# Designing a minibinder against a Gracilibacillus universal stress protein

A protein surface built from β-strands and a helix poses two chemical problems. Backbone groups along an exposed strand need hydrogen-bond partners, while the nonpolar side chains around them need covering without crowding. The universal stress protein from Gracilibacillus, used here as what may be a single domain, presented both to a 92-residue minibinder.

Target sequence: MRYQNILLAVDGSDHALRATAHAIKFVKNVREYNLDVVIVIKTHLNENNSFNMATTVEEKLKLTKRKLKKAGVHFRTV

Starting binder sequence: SEPDLGYIVVLGFGGDSPDVVRAAAQIAIARLRRKGATKRQVRAYIRRLDRNQREFERTPLFRSYSPKQQRRVRRFFKLQRKLAREYLAELP

This is the structural model for those sequences.
Amino acid sequence: MRYQNILLAVDGSDHALRATAHAIKFVKNVREYNLDVVIVIKTHLNENNSFNMATTVEEKLKLTKRKLKKAGVHFRTV
Amino acid sequence: SEPDLGYIVVLGFGGDSPDVVRAAAQIAIARLRRKGATKRQVRAYIRRLDRNQREFERTPLFRSYSPKQQRRVRRFFKLQRKLAREYLAELP
């Protein structure tokens, strides 16, 4: 398969960081790819928990972008 | 220029986060809407979703996923097809 159209969805969880590493590994094994990064904010019924989640998402989004950039992976945020 | 093809894989979300899968599918179809995809292009997108899913499910990466992750991938493709068919019905 020559072309891979990949969507990386992140929500600030630890799984999102692991998925970023998987995406890097995947695109390094294909000739052509398009990688779109999308941010999803998970809404909880607990308002205090929602504030903490937003802060965590911002920090992990920065880490995701940093990981992709350090790996030399081209991407778009959507 | 050629419209974007259907996404092969959804990566990155918590194990219990169906909202991420739904949002990813909605974002994928919103791109077709923003680009003004024709009925022909949306039909092609749907056909490519089926092909892309089959090809991805054969990869070692997909096979390494837990059953829960595999279900989320399948749900991602299912939601994309549902939303794409709804969009197709809106077009002349």

All structures and effects on binding described here were computed, and none was tested by experiment. Each round altered the template, meaning the best design up to that point, and was compared with it. Residues belong to the binder unless marked as the target's.

## Round 1: E55A

E55, in the second helix, only grazed target M1. With E55A, the binder was predicted to bind about as well as before. Alanine made no steady target contact, and I8 stopped packing on target Q4. The glutamate apparently contributed little, and the template was unchanged.

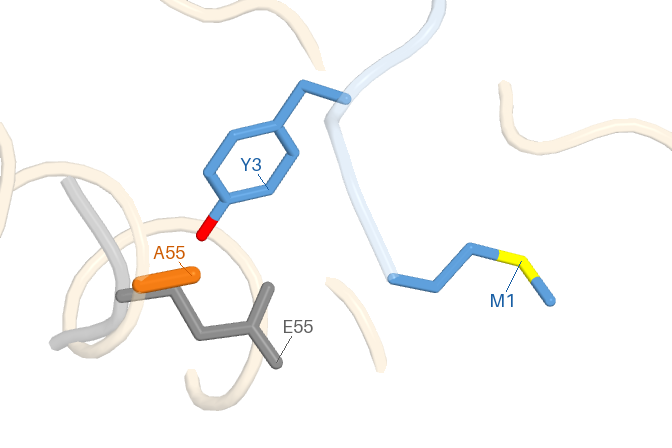
E55A is shown near target M1 and Y3, with the old side chain gray, the new one orange and target residues blue. Dashes in these pictures mark polar contacts in a single prediction; some don't hold up in repeat predictions, and the text doesn't count them.

## Round 2: L5Q/G15H/F56Y/L61I

Among the loop residues, L5 made a backbone hydrogen bond to target N5, and G15 brushed target H15. The helical F56 lightly touched target F26, on which L61 packed. Swapping in L5Q/G15H/F56Y/L61I left an equally good binder in the prediction.

Q5 traded the hydrogen bond for packing on target Y3, and H15 reached target K42. Y56 packed on target F26, and I61 on target H22 and F26. The extra contacts brought no net benefit, so the template stayed.

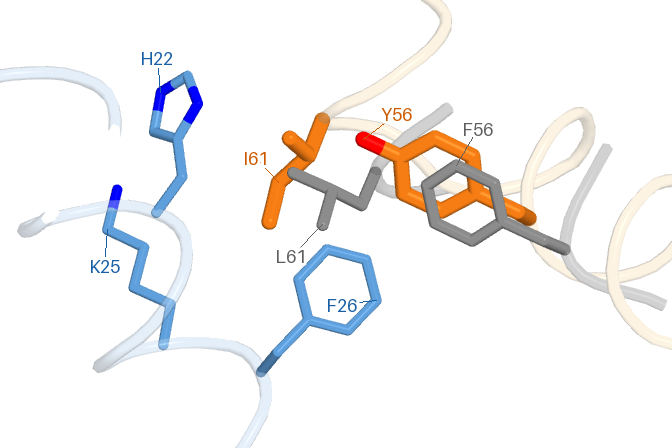
L61I and F56Y are shown with target H22, K25 and F26.

## Round 3: I27T

I27, in the first helix, packed on target V38. The I27T substitution boosted predicted affinity and entered the template.

Threonine only skimmed target V38 and V78, while I8 gained packing on target I6. A smaller side chain may have let the binder's first strand settle more closely against the target.

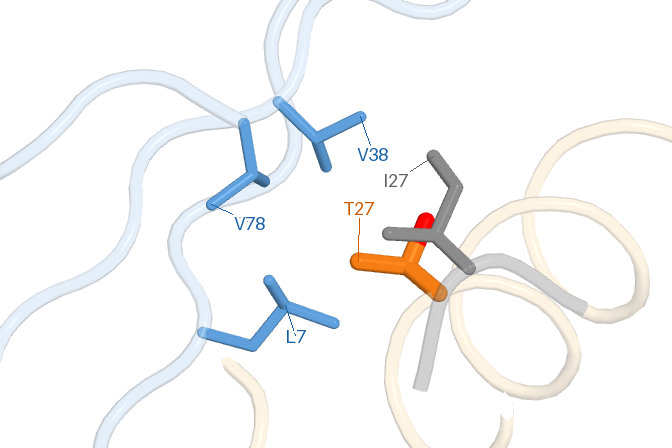
I27T is shown with target L7, V38 and V78.

## Round 4: V10I/F13A/P18D

V10, in the first strand, made backbone hydrogen bonds with target L7 and A9 and packed on target L8, A19 and A23. In the loop beyond, F13 packed on target A9 and D11, and P18 had no steady contact. V10I/F13A/P18D was expected to improve binding, and all three were carried forward.

I10 kept its predecessor's contacts and added target I6 and H22. A13 touched the target only lightly, and D18 remained out of contact. Elsewhere, V20 gained packing on target A9, while T59 lost target M1. Better filling of the groove between the target's strand and helix was a plausible cause, although isoleucine was not tested alone.

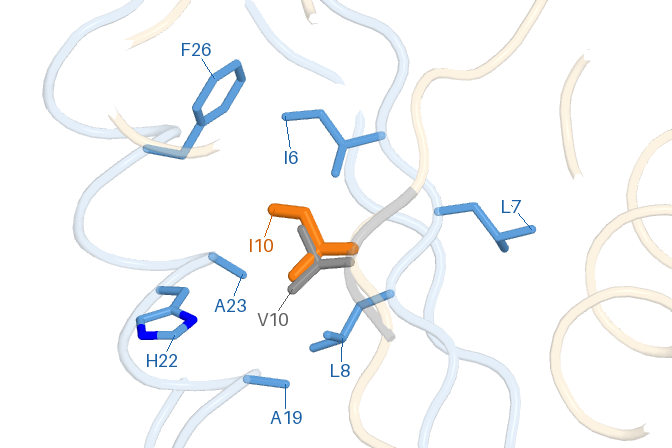
V10I is shown among target I6, L7, L8, A19, H22, A23 and F26.

## Round 5: G6D/I10L/L61F

The loop residue G6 grazed target N5, I10 filled the groove, and L61 in the third helix packed on target H22 and F26. As for G6D/I10L/L61F, the binder ended up binding worse in the model, and the template was retained.

L10 kept the backbone bonds but lost packing on target L8 and A19, and I8 lost target I6. D6 remained peripheral, while F61 added target K25. Leucine branches farther from the backbone than isoleucine and may have fitted the groove less well, but the other substitutions could also have contributed.

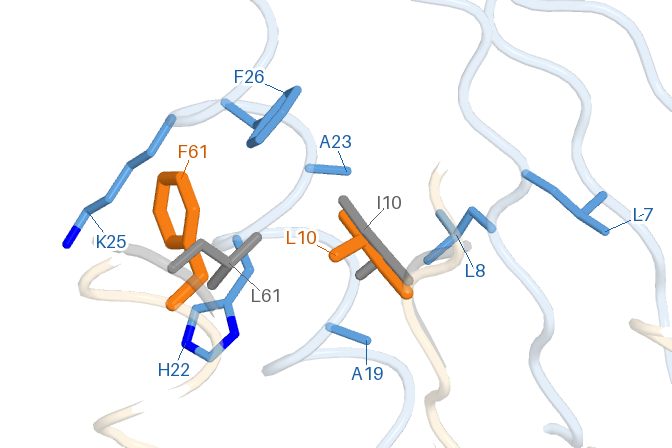
I10L and L61F are shown with target L7, L8, A19, H22, A23, K25 and F26.

## Round 6: I10S

I10 packed on target I6, L8, A19, H22 and A23 while its backbone paired with the target's strand. Swapping in I10S gave a far weaker predicted binder, which was discarded.

The model could no longer place the binder reliably. Small, polar serine presumably left the largely nonpolar groove unfilled. This single substitution marked position 10 as an anchor.

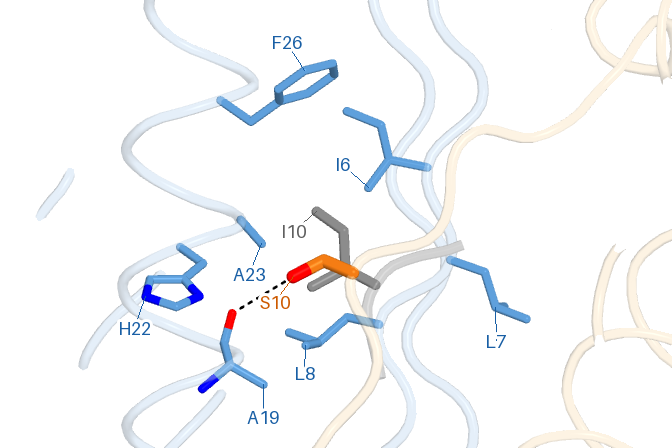
I10S is shown among target I6, L7, L8, A19, H22, A23 and F26.

## Round 7: V9F/D19M/V20E/E55W

V9, in the strand, packed on target L7. In the first helix, D19 brushed target V40, and V20 packed on target A9 and V40. E55 grazed target Q4. The V9F/D19M/V20E/E55W combination severely compromised predicted affinity and was dropped.

No dependable complex emerged. Placing a charge against nonpolar residues at position 20 may have been costly, as may the bulk at position 9, but these effects could not be separated.

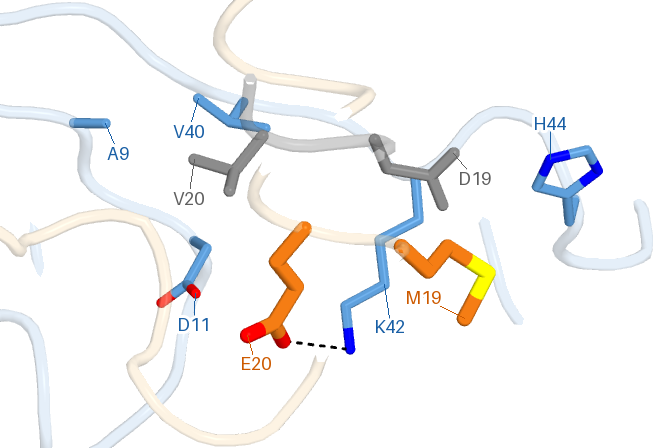
V20E and D19M are shown with target A9, D11, V40, K42 and H44.

## Round 8: G12A/A13F/K82R

G12, at the end of the strand, made backbone hydrogen bonds with target A9 and D11. A13 lightly touched target D11, S13 and H15, and K82 in the fourth helix had no steady contact. G12A/A13F/K82R was expected to weaken binding, so the template stood.

A12 packed on target V10 but lost the bond to target D11. F13 made a backbone hydrogen bond to target H15, and R82 stayed out of contact. I8 and V20 also lost some packing. Even a methyl group at position 12 may have disturbed the strand pairing, although the restored phenylalanine was another candidate.

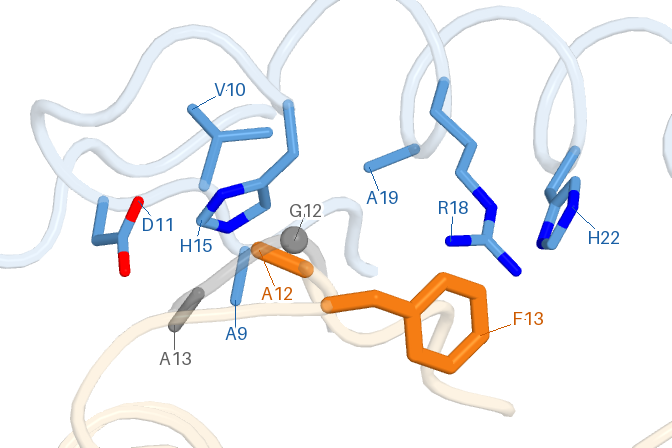
G12A and A13F are shown with target A9, V10, D11, H15, R18, A19 and H22.

## Round 9: L11F/I29L/N52R/S64D

L11, in the strand, only skimmed target A9 and A19. The helical residues I29, N52 and S64 made no steady target contacts. With L11F/I29L/N52R/S64D, the binder ended up binding better in the prediction and became the template.

F11 packed on target A9, and R52 hydrogen-bonded to target Q4, while L29 and D64 remained out of contact. T27 gained packing on target L7, and T59 lost target F26. Alanine's small side chain may have left room for an aromatic ring, but the gain belonged to the set as a whole.

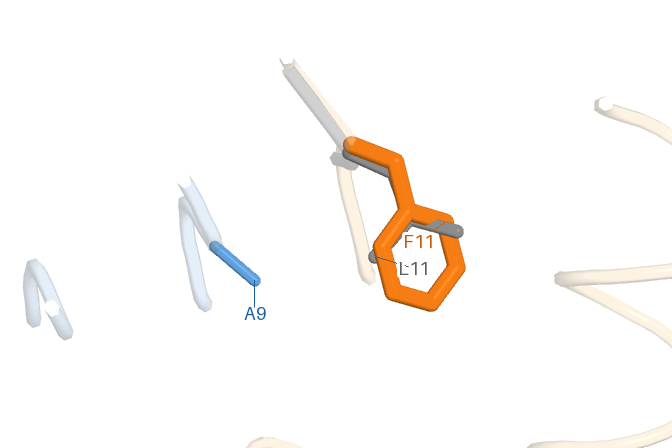
L11F is shown beside target A9.

## Round 10: G6T/V9P

G6 grazed target N5, and V9 packed on target L7. Swapping in G6T/V9P produced a stronger predicted binder, and both were kept.

T6 and P9 touched those same residues only lightly. R31 regained a salt bridge with target D36, though it also approached the like-charged target R76. T27 lost its packing on target L7, and R52 its hydrogen bond. These contacts did not clearly explain the gain. Both substitutions restrict backbone motion and may have favored the bound shape.

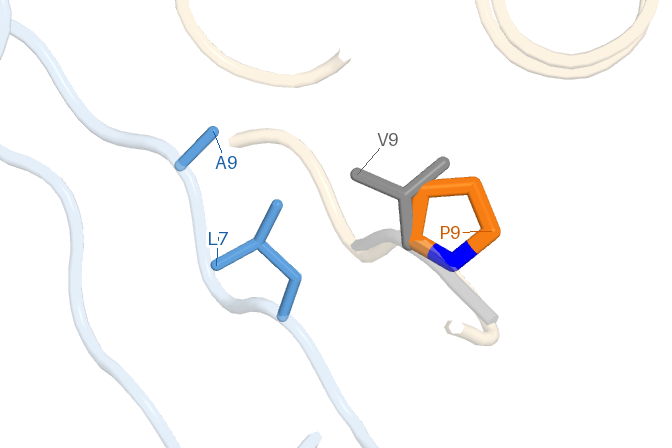
V9P is shown with target L7 and A9.

## Round 11: P9F

P9 lay in light contact with target L7. The P9F substitution sharply reduced predicted affinity, and proline was retained.

Phenylalanine made no better contact. Although I8 regained target I6, F11 and V20 both lost packing on target A9, and G12 lost its bond to target D11. The large ring probably displaced neighboring parts of the interface, consistent with the compact valine and proline having been accommodated here.

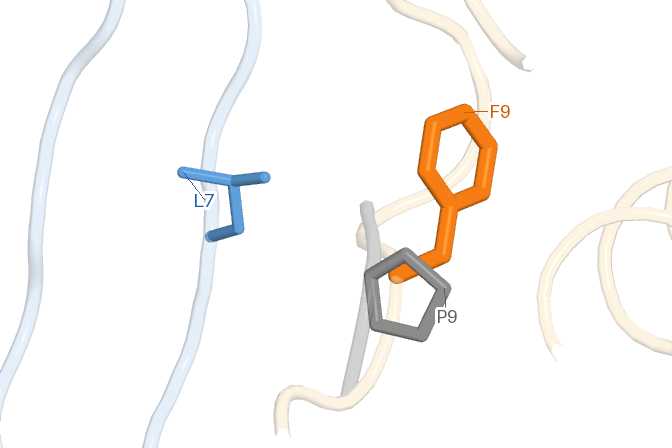
P9F is shown beside target L7.

## Round 12: F11Y/A24M/R31L

F11 packed on target A9. In the first helix, A24 brushed target L7 and A9, and R31 formed the salt bridge with target D36 near target R76. F11Y/A24M/R31L was expected to weaken binding greatly and was not adopted.

M24 packed on target L7 and A9, but Y11 and V20 lost their packing on the latter, and L31 could form no salt bridge. Methionine may have wedged the helix away, although the missing charge pair or added hydroxyl could also have been responsible.

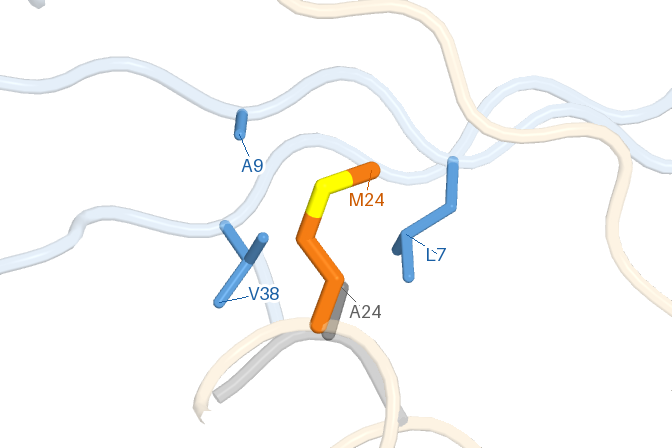
A24M is shown with target L7, A9 and V38.

## Round 13: L5I/A23L/A24K/F56N

L5 grazed target N5, A23 packed on target V40, A24 brushed target L7 and A9, and F56 packed on target F26. As for L5I/A23L/A24K/F56N, the binder fared far worse in predicted binding, leaving the template in place.

The model found no reliable bound arrangement. Enlarging both alanines, one with a charged side chain, may have crowded the helix against the target's nonpolar sheet. Removing the aromatic ring at position 56 may have added to the loss.

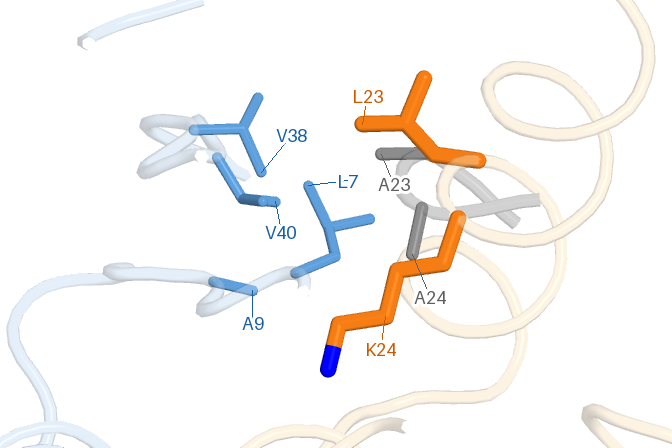
A24K and A23L are shown with target L7, A9, V38 and V40.

## Round 14: T6N/G12T/T27M/E55W

T6 grazed target N5, G12 paired with target A9 and D11, T27 skimmed target V38 and V78, and E55 had no steady contact. Swapping in T6N/G12T/T27M/E55W left a much weaker binder in the model, and it was set aside.

N6 stayed peripheral, M27 packed on target L7, V38 and V78, and W55 on target M1, Q4 and F26. T12 packed on target H15 but lost both backbone bonds. Hydrogen bonds from D4 to target N5 and from G14 to target D11 also disappeared. The added packing apparently could not offset disrupted backbone bonding, echoing round 8.

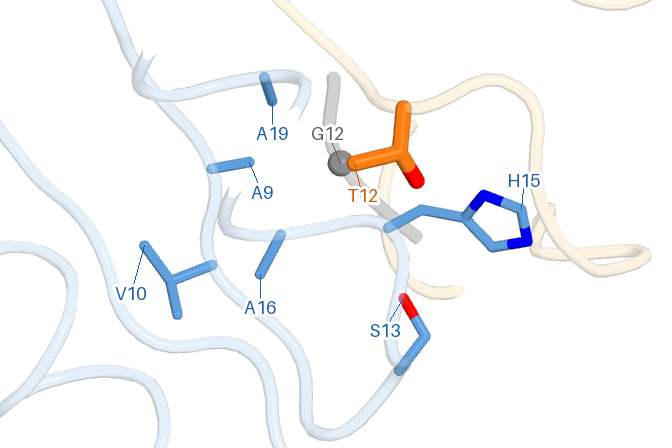
G12T is shown with target A9, V10, S13, H15, A16 and A19.

## Round 15: D4N

D4, in the N-terminal loop, made a backbone hydrogen bond to target N5. The D4N substitution left predicted affinity about the same, and the template kept aspartate.

Asparagine preserved the bond and packed on target Y3. A bond made through the backbone probably depended little on side-chain charge.

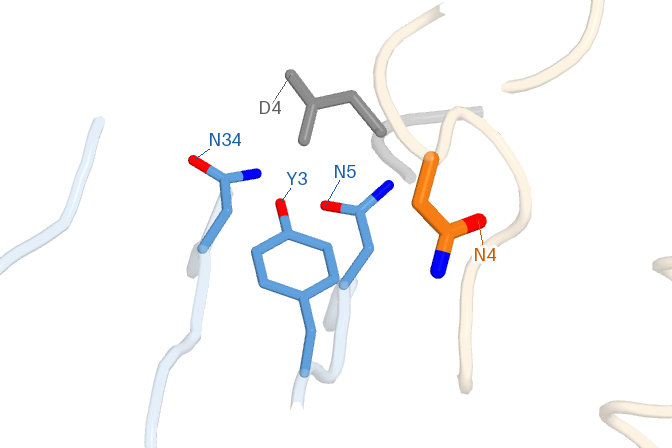
D4N is shown with target Y3, N5 and N34.

## Round 16: Y65F

Y65, in the loop after the third helix, packed on target H22. Y65F was expected to improve binding and was carried forward.

Phenylalanine packed on the same histidine, so the contacts did not explain the gain. The ring apparently sufficed, and removing the hydroxyl may have lowered the cost of shedding water.

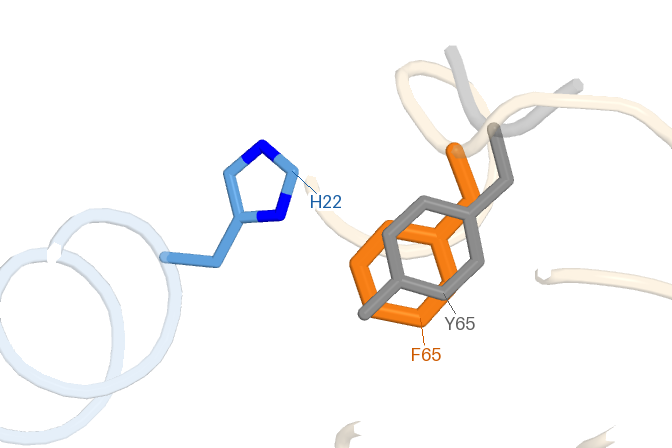
Y65F is shown beside target H22.

## What the target wants from a binder

The design from round 16 was the best overall, with a confidently modeled interface and far better predicted binding than the start. It carried G6T/V9P/V10I/L11F/F13A/P18D/I27T/I29L/N52R/S64D/Y65F.

Final binder sequence: SEPDLTYIPIFGAGGDSDDVVRAAAQTALARLRRKGATKRQVRAYIRRLDRRQREFERTPLFRDFSPKQQRRVRRFFKLQRKLAREYLAELP

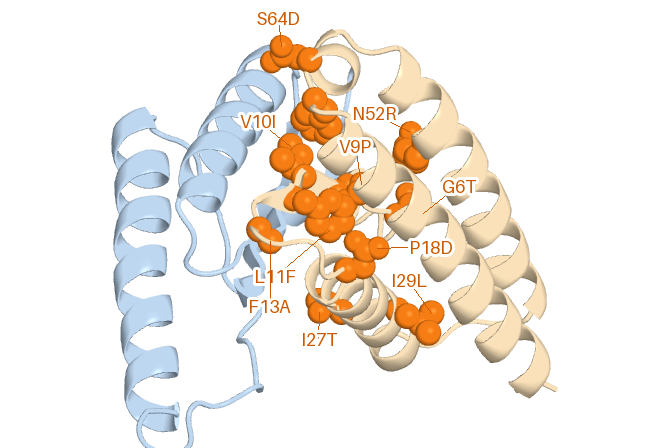
The final complex is shown with the target pale blue, the binder pale orange and side chains that differ from the start as orange spheres.

The predictions favored a strand whose backbone paired with target N5, L7, A9 and D11 through positions 8, 10 and 12. Position 10 needed a nonpolar side chain in the groove, with isoleucine in the best designs. These also had compact proline at 9, phenylalanine at 11 and glycine at 12.

Along the first helix, the favored designs kept small residues against the target's sheet: V20, A23, A24 and T27. Y7 hydrogen-bonded to target D36, with which R31 formed a salt bridge. On the target's helix, the nonpolar F56, L61 and F65 covered target H22 and F26.

The clearest changes to avoid were serine at 10 and phenylalanine at 9, each tested alone. Evidence from combined substitutions also argued against a side chain at 12, charge at 20 and bulk at 23 or 24. Overall, the predictions favored close fit and intact backbone pairing over additional side-chain contact.